# A nanobody against a PadR N-terminal domain-containing protein

The starting design is a 121-residue nanobody that sits across the strands, loops and neighbouring helix of its target, a gammaproteobacterial protein containing a PadR transcription regulator N-terminal domain. All structures and effects on binding described here come from prediction, not from laboratory measurement.

Target sequence: MKEHEEAVDLLVKKFSKELNSGTSALVLLSILNNSDKPLYGYQISKLLGHSNTDKQGVIYPVLRNMEAKGLLESQVLPSESGPPRKYFTISILGKKVLEEWLQIWQRTQLFVNQIITGKSNGND

Starting nanobody: QVQLVETGGGLVQPGGSLRLSCAASGFTFSDNTMGWARQVPGKGLEWVSYIDDKGRIYYQDSVKGRFTISRDNAKSTVYLQMNSLKPEDTAVYYCATMQDDDSRPGLKYSWGQGTQVTVSS

The two are predicted to dock like this:
Amino acid sequence: MKEHEEAVDLLVKKFSKELNSGTSALVLLSILNNSDKPLYGYQISKLLGHSNTDKQGVIYPVLRNMEAKGLLESQVLPSESGPPRKYFTISILGKKVLEEWLQIWQRTQLFVNQIITGKSNGND
Amino acid sequence: QVQLVETGGGLVQPGGSLRLSCAASGFTFSDNTMGWARQVPGKGLEWVSYIDDKGRIYYQDSVKGRFTISRDNAKSTVYLQMNSLKPEDTAVYYCATMQDDDSRPGLKYSWGQGTQVTVSS
Repeated sequence: MKEHEEAVDLLVKKFSKELNSGTSALVLLSILNNSDKPLYGYQISKLLGHSNTDKQGVIYPVLRNMEAKGLLESQVLPSESGPPRKYFTISILGKKVLEEWLQIWQRTQLFVNQIITGKSNGND
Repeated sequence: QVQLVETGGGLVQPGGSLRLSCAASGFTFSDNTMGWARQVPGKGLEWVSYIDDKGRIYYQDSVKGRFTISRDNAKSTVYLQMNSLKPEDTAVYYCATMQDDDSRPGLKYSWGQGTQVTVSS
């Protein structure tokens, strides 16, 4: 009884972590695309807070990787309350890439939901 | 290991000039924002100027038009030319670099030992 509950808990946590890791770039780039101003890492982490509670430190490697690929840019700017901060903005390339990623996500979501609900797939 | 060594401080009269230099080692200089902060007697630490890897520059309002920051990536050195110095510019000036830190939000700052600038009659 208790051993099965602990095993279920571990497998659920592992699934959640893998899903979050696989979608992090899409989510982070979407946050930047939806913002009308540059954001720094803490602000981005707060926007994630309802969906990903204990991962504030891990977003910087993903952001830097996307910057290296040209999907976003960064700049150190003054802050009204505190030290200068590194702010991120989506690039023109990033906007174009995000449009394609959203189409992939939409198709993936449709397919996964069809399988989960057991809805039969007509092969046309 | 990050090392930042400031030189060029000293005593000058109001209206005078000084040029601060900061030699850097232990990190990829050209990839990082370099800057100057100062500790004014009786006040906290305040940022004076910084210059990023693409040459974009910030100046505190009180020094605009008087101070000029520059960098030489080949020499791993950042400079602060201070002209028209005023008594209120008296402070210990620290060189700093700002680096990303994968383990926590925000920038990691590394500091030099500081150099005294005194502006007095």

Numbering is sequential along each chain and follows no antibody scheme. The nanobody's CDR2, helped by CDR1 and the framework, covers the target's Ser74 to Pro78 and Pro84. CDR3 reaches from the target's Pro83 to Lys86 across to the helix bearing Tyr60 and Arg64. Each variant is built on the best design so far, the template, and compared with it.

## Glutamate in place of Tyr58, valine in place of Tyr109

In CDR2, Tyr58 rests on the target's Pro78, while Tyr109 in CDR3 lies against the target's Pro83 and hydrogen-bonds to the backbone of Pro84. With glutamate and valine in their places, predicted binding is weaker than for the template, and no reliable pose emerges. Aromatic rings pair well with proline and both are gone, but we cannot apportion the blame.

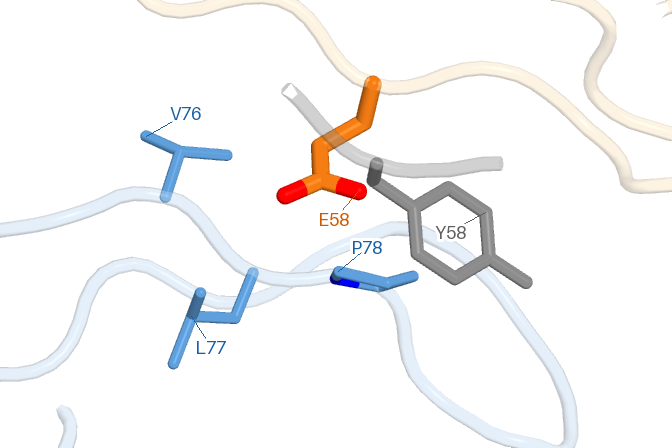
Glutamate (orange) replaces Tyr58 (gray) near the target's Val76, Leu77 and Pro78 (blue). Each close-up shows one of several predicted models, with close polar atoms joined by dashes; the discussion ignores those that don't recur across predictions.

## Phenylalanine in place of Arg104

Arg104 in CDR3 only grazes the target's Gly57 and Tyr60. By the model's reckoning, the phenylalanine variant is a stronger binder, and it becomes the template. The ring settles against the target's Gly41, Tyr42, Gln56 and Tyr60. The nanobody's Met98 also reaches target Val76 and the Pro105 backbone bonds to target Tyr60, although Asp100 loses its salt bridge to target Arg64. In this version of the loop, the added packing probably outweighs that loss.

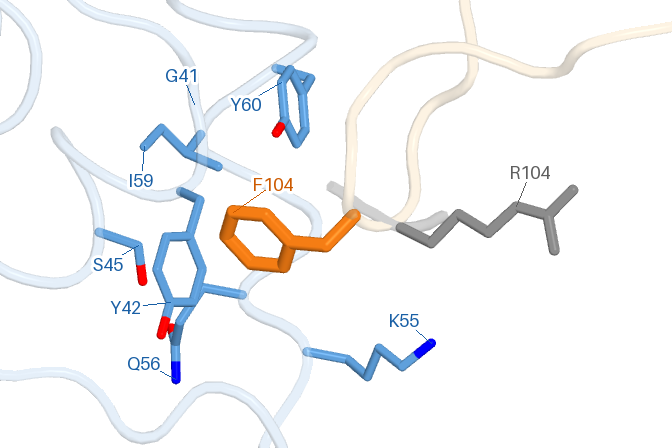
Phenylalanine replaces Arg104 beside the target's Gly41, Tyr42, Gln56 and Tyr60.

## Tryptophan in place of Tyr58

Here only Tyr58, the partner of target Pro78, changes. From what the model says, tryptophan likely diminishes binding a great deal, and the complex cannot be placed with confidence. Aromatic character alone is evidently not enough; the site may need tyrosine's particular size or its hydroxyl.

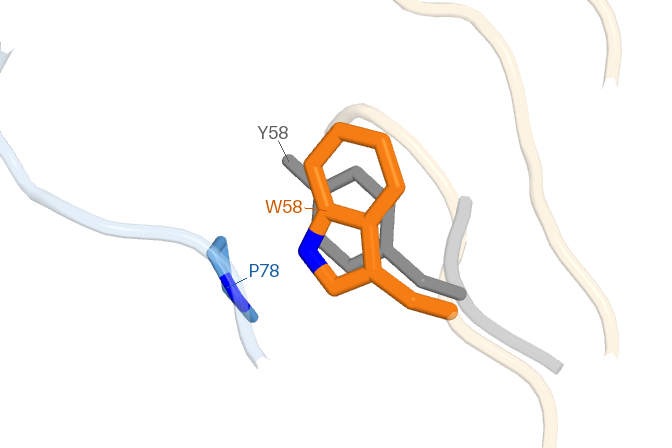
Tryptophan replaces Tyr58 next to the target's Pro78.

## Glycine in place of Pro105

Pro105 in CDR3 hydrogen-bonds through its backbone to the target's Tyr60. The predicted outcome for glycine is a gain of affinity, so the mutation is carried forward. Gly105 keeps that bond and adds a backbone-to-backbone one with target Lys86, while the Phe104 backbone now engages Tyr60 too. Glycine has an amide hydrogen and a freedom of rotation that proline lacks, which may let the loop settle better.

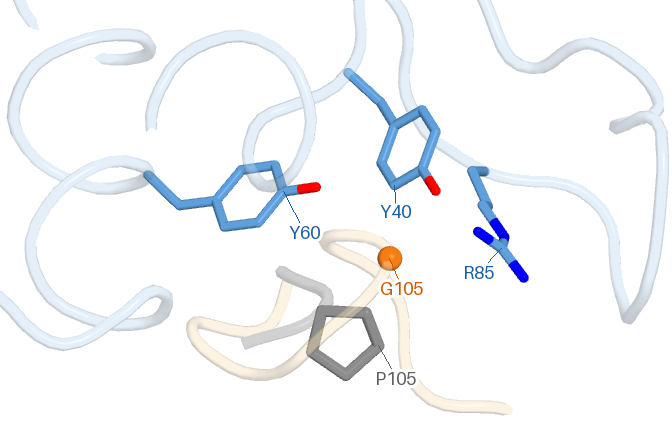
Glycine replaces Pro105 near the target's Tyr40, Tyr60 and Arg85.

## Glutamine in place of Asp101

Asp101 in CDR3 makes only glancing contact with the target's Tyr60 and Arg64. With glutamine there, modelled binding is far weaker than for the template. The glutamine is just as peripheral, but Met98 leaves target Val76 and the Phe104 backbone lets go of target Tyr60. Direct contacts do not explain so large a drop; perhaps the aspartate helps shape the loop.

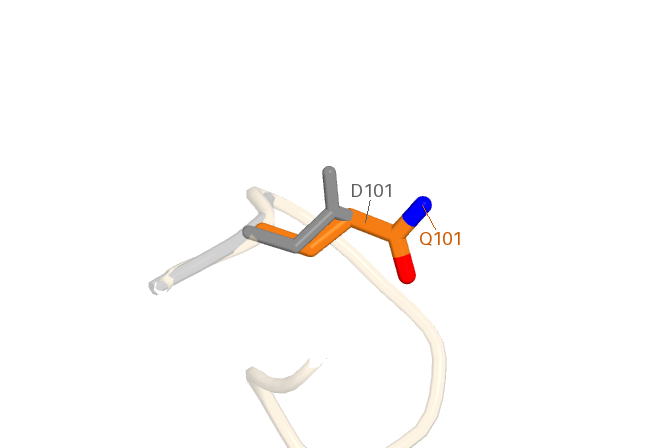
Glutamine replaces Asp101, with no target residue near enough to be drawn.

## Threonine in place of Asp100

Its neighbour Asp100 leans on the target's Arg64 and forms a salt bridge with Lys86. The model reckons the threonine variant a much weaker binder and finds no dependable pose for it. A carboxylate suits the space between these basic side chains, and a neutral threonine presumably leaves their charge uncompensated.

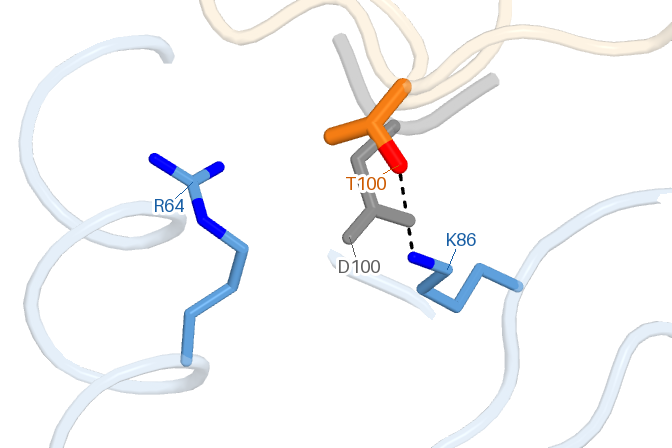
Threonine replaces Asp100 by the target's Arg64 and Lys86.

## Glycine in place of Ser103

Ser103 in CDR3 just brushes the target's Tyr60. According to the model, glycine likely has little effect on binding, and the template keeps its serine. Gly103 skims the target's Gln56 and Tyr60, which suggests that the serine side chain contributes little.

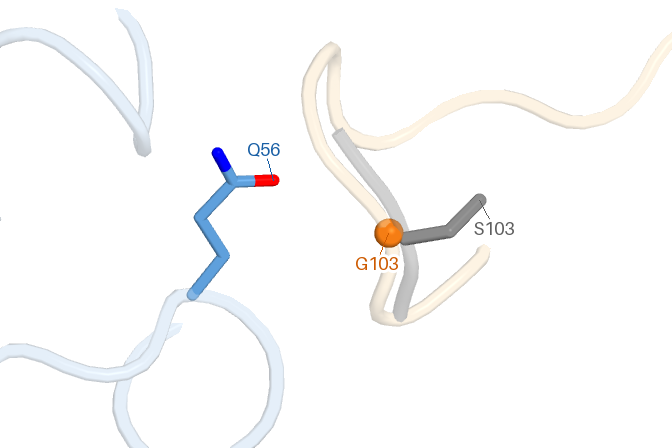
Glycine replaces Ser103 near the target's Gln56.

## Arginine in place of both Ser103 and Phe104

Ser103 lies at the edge of the target's Tyr60, to which Phe104 makes a backbone hydrogen bond. For the double arginine variant the prediction is a gain of affinity, and it becomes the template.

Neither arginine does much directly: Arg103 grazes target Gly57, and Arg104 grazes target Gln56. The backbone bonds from nanobody positions 104 to 106 to target Tyr60 disappear, as does the one from Gly105 to target Lys86. Instead, Asp100 packs against Tyr60 and hydrogen-bonds to it. The benefit may lie in this rearrangement, though neither mutation can be credited alone. Position 104 is back to its original residue, now with different neighbours.

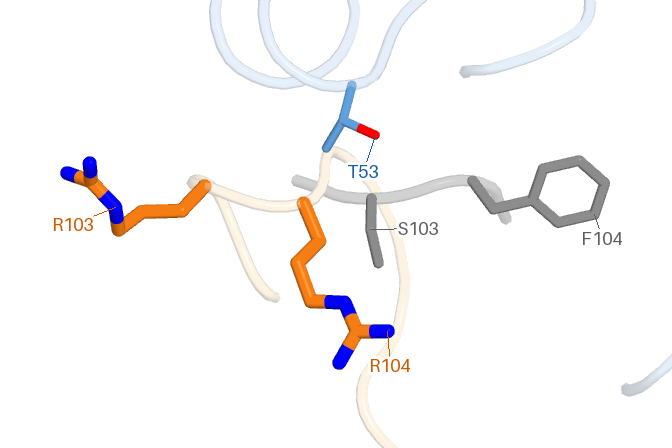
Arginines replace Ser103 and Phe104 near the target's Thr53, with the old nanobody laid onto the new pose.

## Proline in place of Tyr109

Tyr109 still covers the target's Pro83 and bonds to the backbone of Pro84. With proline in its place, computed binding is far weaker, and the pose is no longer trustworthy. Proline offers neither an aromatic face nor a hydrogen-bond donor, and it may also distort the base of CDR3.

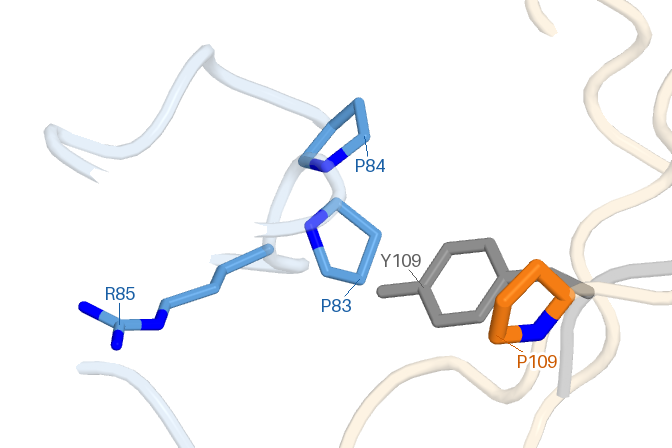
Proline replaces Tyr109 beside the target's Pro83, Pro84 and Arg85.

## Leucine in place of Arg104

In the template, Arg104 hardly touches the target, apart from brushing Gln56. By the model's estimate, the leucine variant is a much weaker binder. Leucine comes near the target's Gly41, Tyr42, Gln56 and Tyr60 without packing as phenylalanine did, and Asp100 loses its hold on Tyr60. It seems to disturb the present arrangement without supplying the earlier ring's fit.

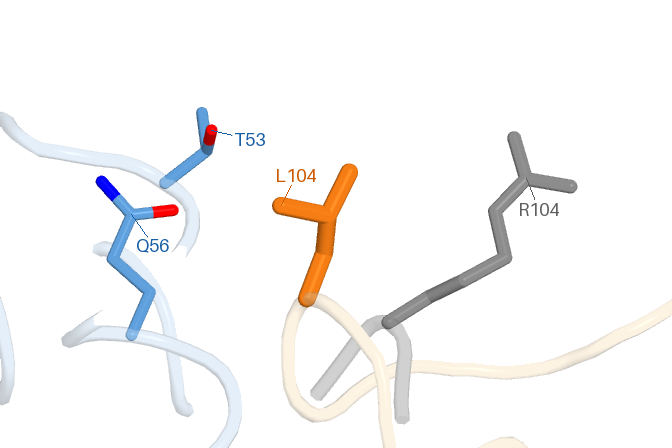
Leucine replaces Arg104 near the target's Thr53 and Gln56.

## Glycine in place of Met98

Met98, early in CDR3, packs against the target's Val76 and Pro84. The model indicates that glycine likely weakens binding severely, and it yields no convincing pose. Removing this side chain probably leaves a cavity over a nonpolar patch and loosens the loop as well.

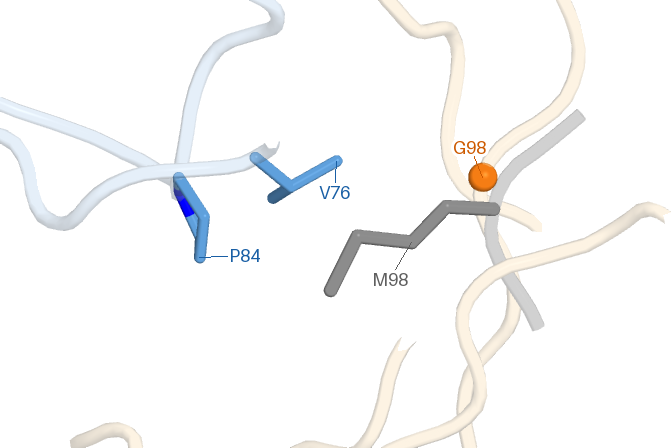
Glycine replaces Met98 opposite the target's Val76 and Pro84.

## Lysine in place of Tyr109

This variant again alters the tyrosine that meets the target's Pro83 and Pro84. The predicted result for lysine is a loss of affinity. Lys109 only skims those prolines, the hydrogen bond is gone, and Met98 slips off target Val76. Together with the valine and proline variants, this suggests that the site favors tyrosine's flat ring and hydrogen bonding.

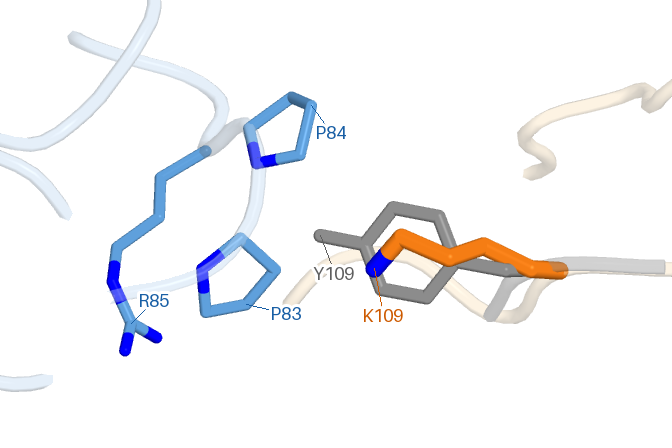
Lysine replaces Tyr109 by the target's Pro83, Pro84 and Arg85.

## Lysine in place of Gly105

Gly105 now lies lightly against the target's Gln56, Gly57 and Tyr60. With lysine here, binding is expected to be far weaker than for the template. Yet Lys105 packs against the target's Gly41, Tyr42, Ser45 and Ile59 and hydrogen-bonds to the backbones of Tyr42 and Gly57. Meanwhile Asp100 loses its bond to target Tyr60, and Asp102 leaves target Pro61. The new contacts apparently come at the expense of more valuable ones.

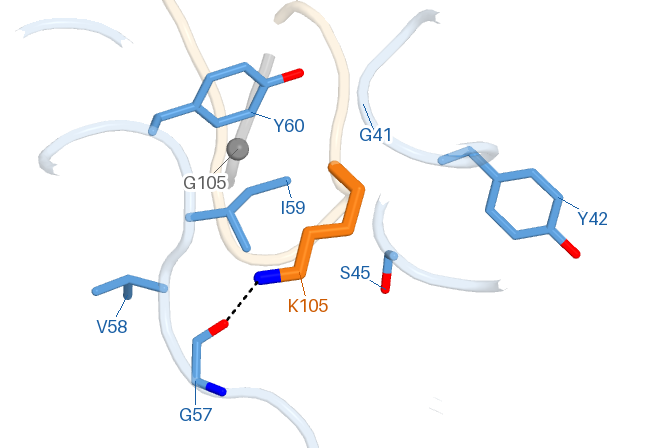
Lysine replaces Gly105 among the target's Gly41, Tyr42, Ser45, Gly57 and Ile59.

## Serine in place of Tyr50

Tyr50 in CDR2 shares the target's Val76 and Pro84 with Met98. In the model's view, the serine variant binds much more weakly. Serine makes no lasting contact with the target, and Met98 loses both partners too. The tyrosine ring therefore seems both to cover the patch and to support the methionine.

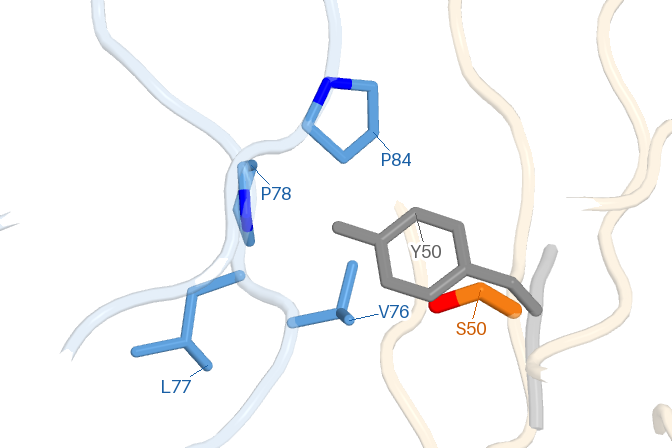
Serine replaces Tyr50 facing the target's Val76, Pro78 and Pro84.

## Glutamate in place of Arg103

Arg103 makes only a passing contact with the target's Gly57. Going by the model, glutamate likely leaves binding about the same, so arginine stays. Glu103 has no persistent partner on the target. Tolerance of a charge reversal, like the earlier tolerance of glycine, suggests an exposed position.

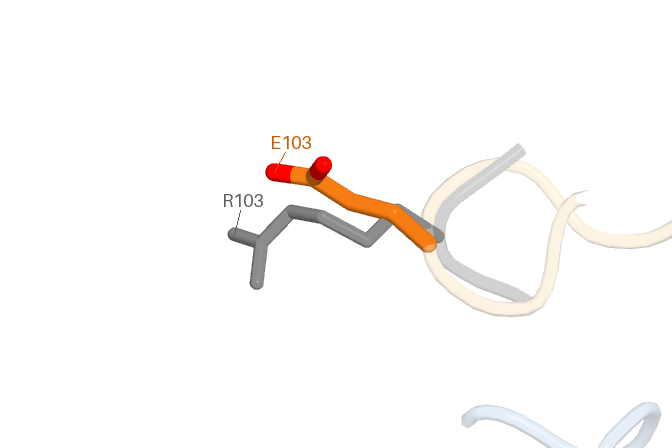
Glutamate replaces Arg103, with no target residue within drawing distance.

## Threonine in place of Arg104, asparagine in place of Gly105

Arg104 and Gly105 both brush the target's Gln56, and the glycine also skims Gly57 and Tyr60. The prediction for threonine and asparagine together is a large loss of affinity. Thr104 grazes the target's Tyr40 and Tyr42, and Asn105 hydrogen-bonds to target Arg85, but Asp100 loses its salt bridge to target Arg64. A shifted loop may again be unsettling that aspartate, though the mutations cannot be judged separately.

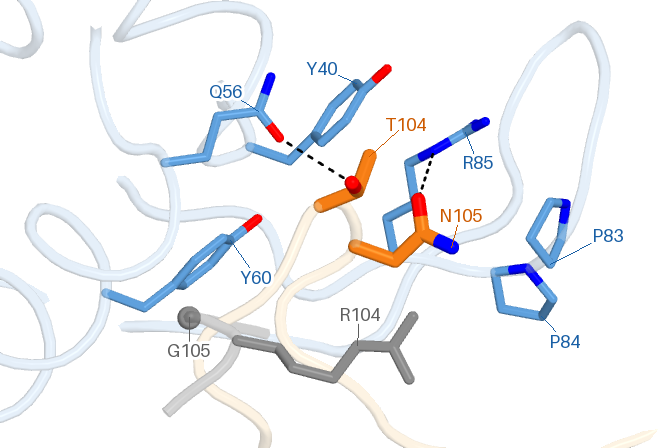
Threonine and asparagine replace Arg104 and Gly105 near the target's Tyr40, Gln56, Tyr60 and Arg85, with the old nanobody laid onto the new pose.

## What this target wants

The best design overall is the double arginine variant, which differs from the start only by arginine in place of Ser103 and glycine in place of Pro105. It is predicted to bind far better than the start, with moderate confidence in the interface.

Final nanobody: QVQLVETGGGLVQPGGSLRLSCAASGFTFSDNTMGWARQVPGKGLEWVSYIDDKGRIYYQDSVKGRFTISRDNAKSTVYLQMNSLKPEDTAVYYCATMQDDDRRGGLKYSWGQGTQVTVSS

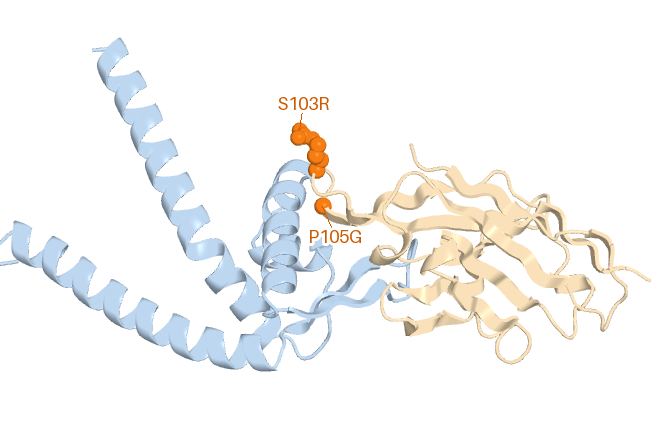
The whole final complex has the target in pale blue, the nanobody in pale orange and side chains that differ from the start as orange spheres.

The predictions favor large nonpolar or aromatic side chains over the target's valine and prolines. The nanobody's Tyr50 and Met98 cover Val76 and Pro84, Tyr58 meets Pro78, and Tyr109 meets Pro83 while bonding to the Pro84 backbone. They also favor acids at the target's basic patch, where Asp100 pairs with Arg64 and Lys86 and engages Tyr60, and Asp102 joins it at Arg64. The nanobody's Trp47, Arg56 and Leu107 complete the interface, but like Asp102 they were never varied.

At the CDR3 tip, the predictions favor keeping Asp101, glycine at 105 and, in this setting, arginine at 104, while position 103 is permissive. They argue against trimming the nonpolar side chains, swapping the interface tyrosines, neutralizing Asp100, or adding contacts at the tip that pull the aspartates from their partners.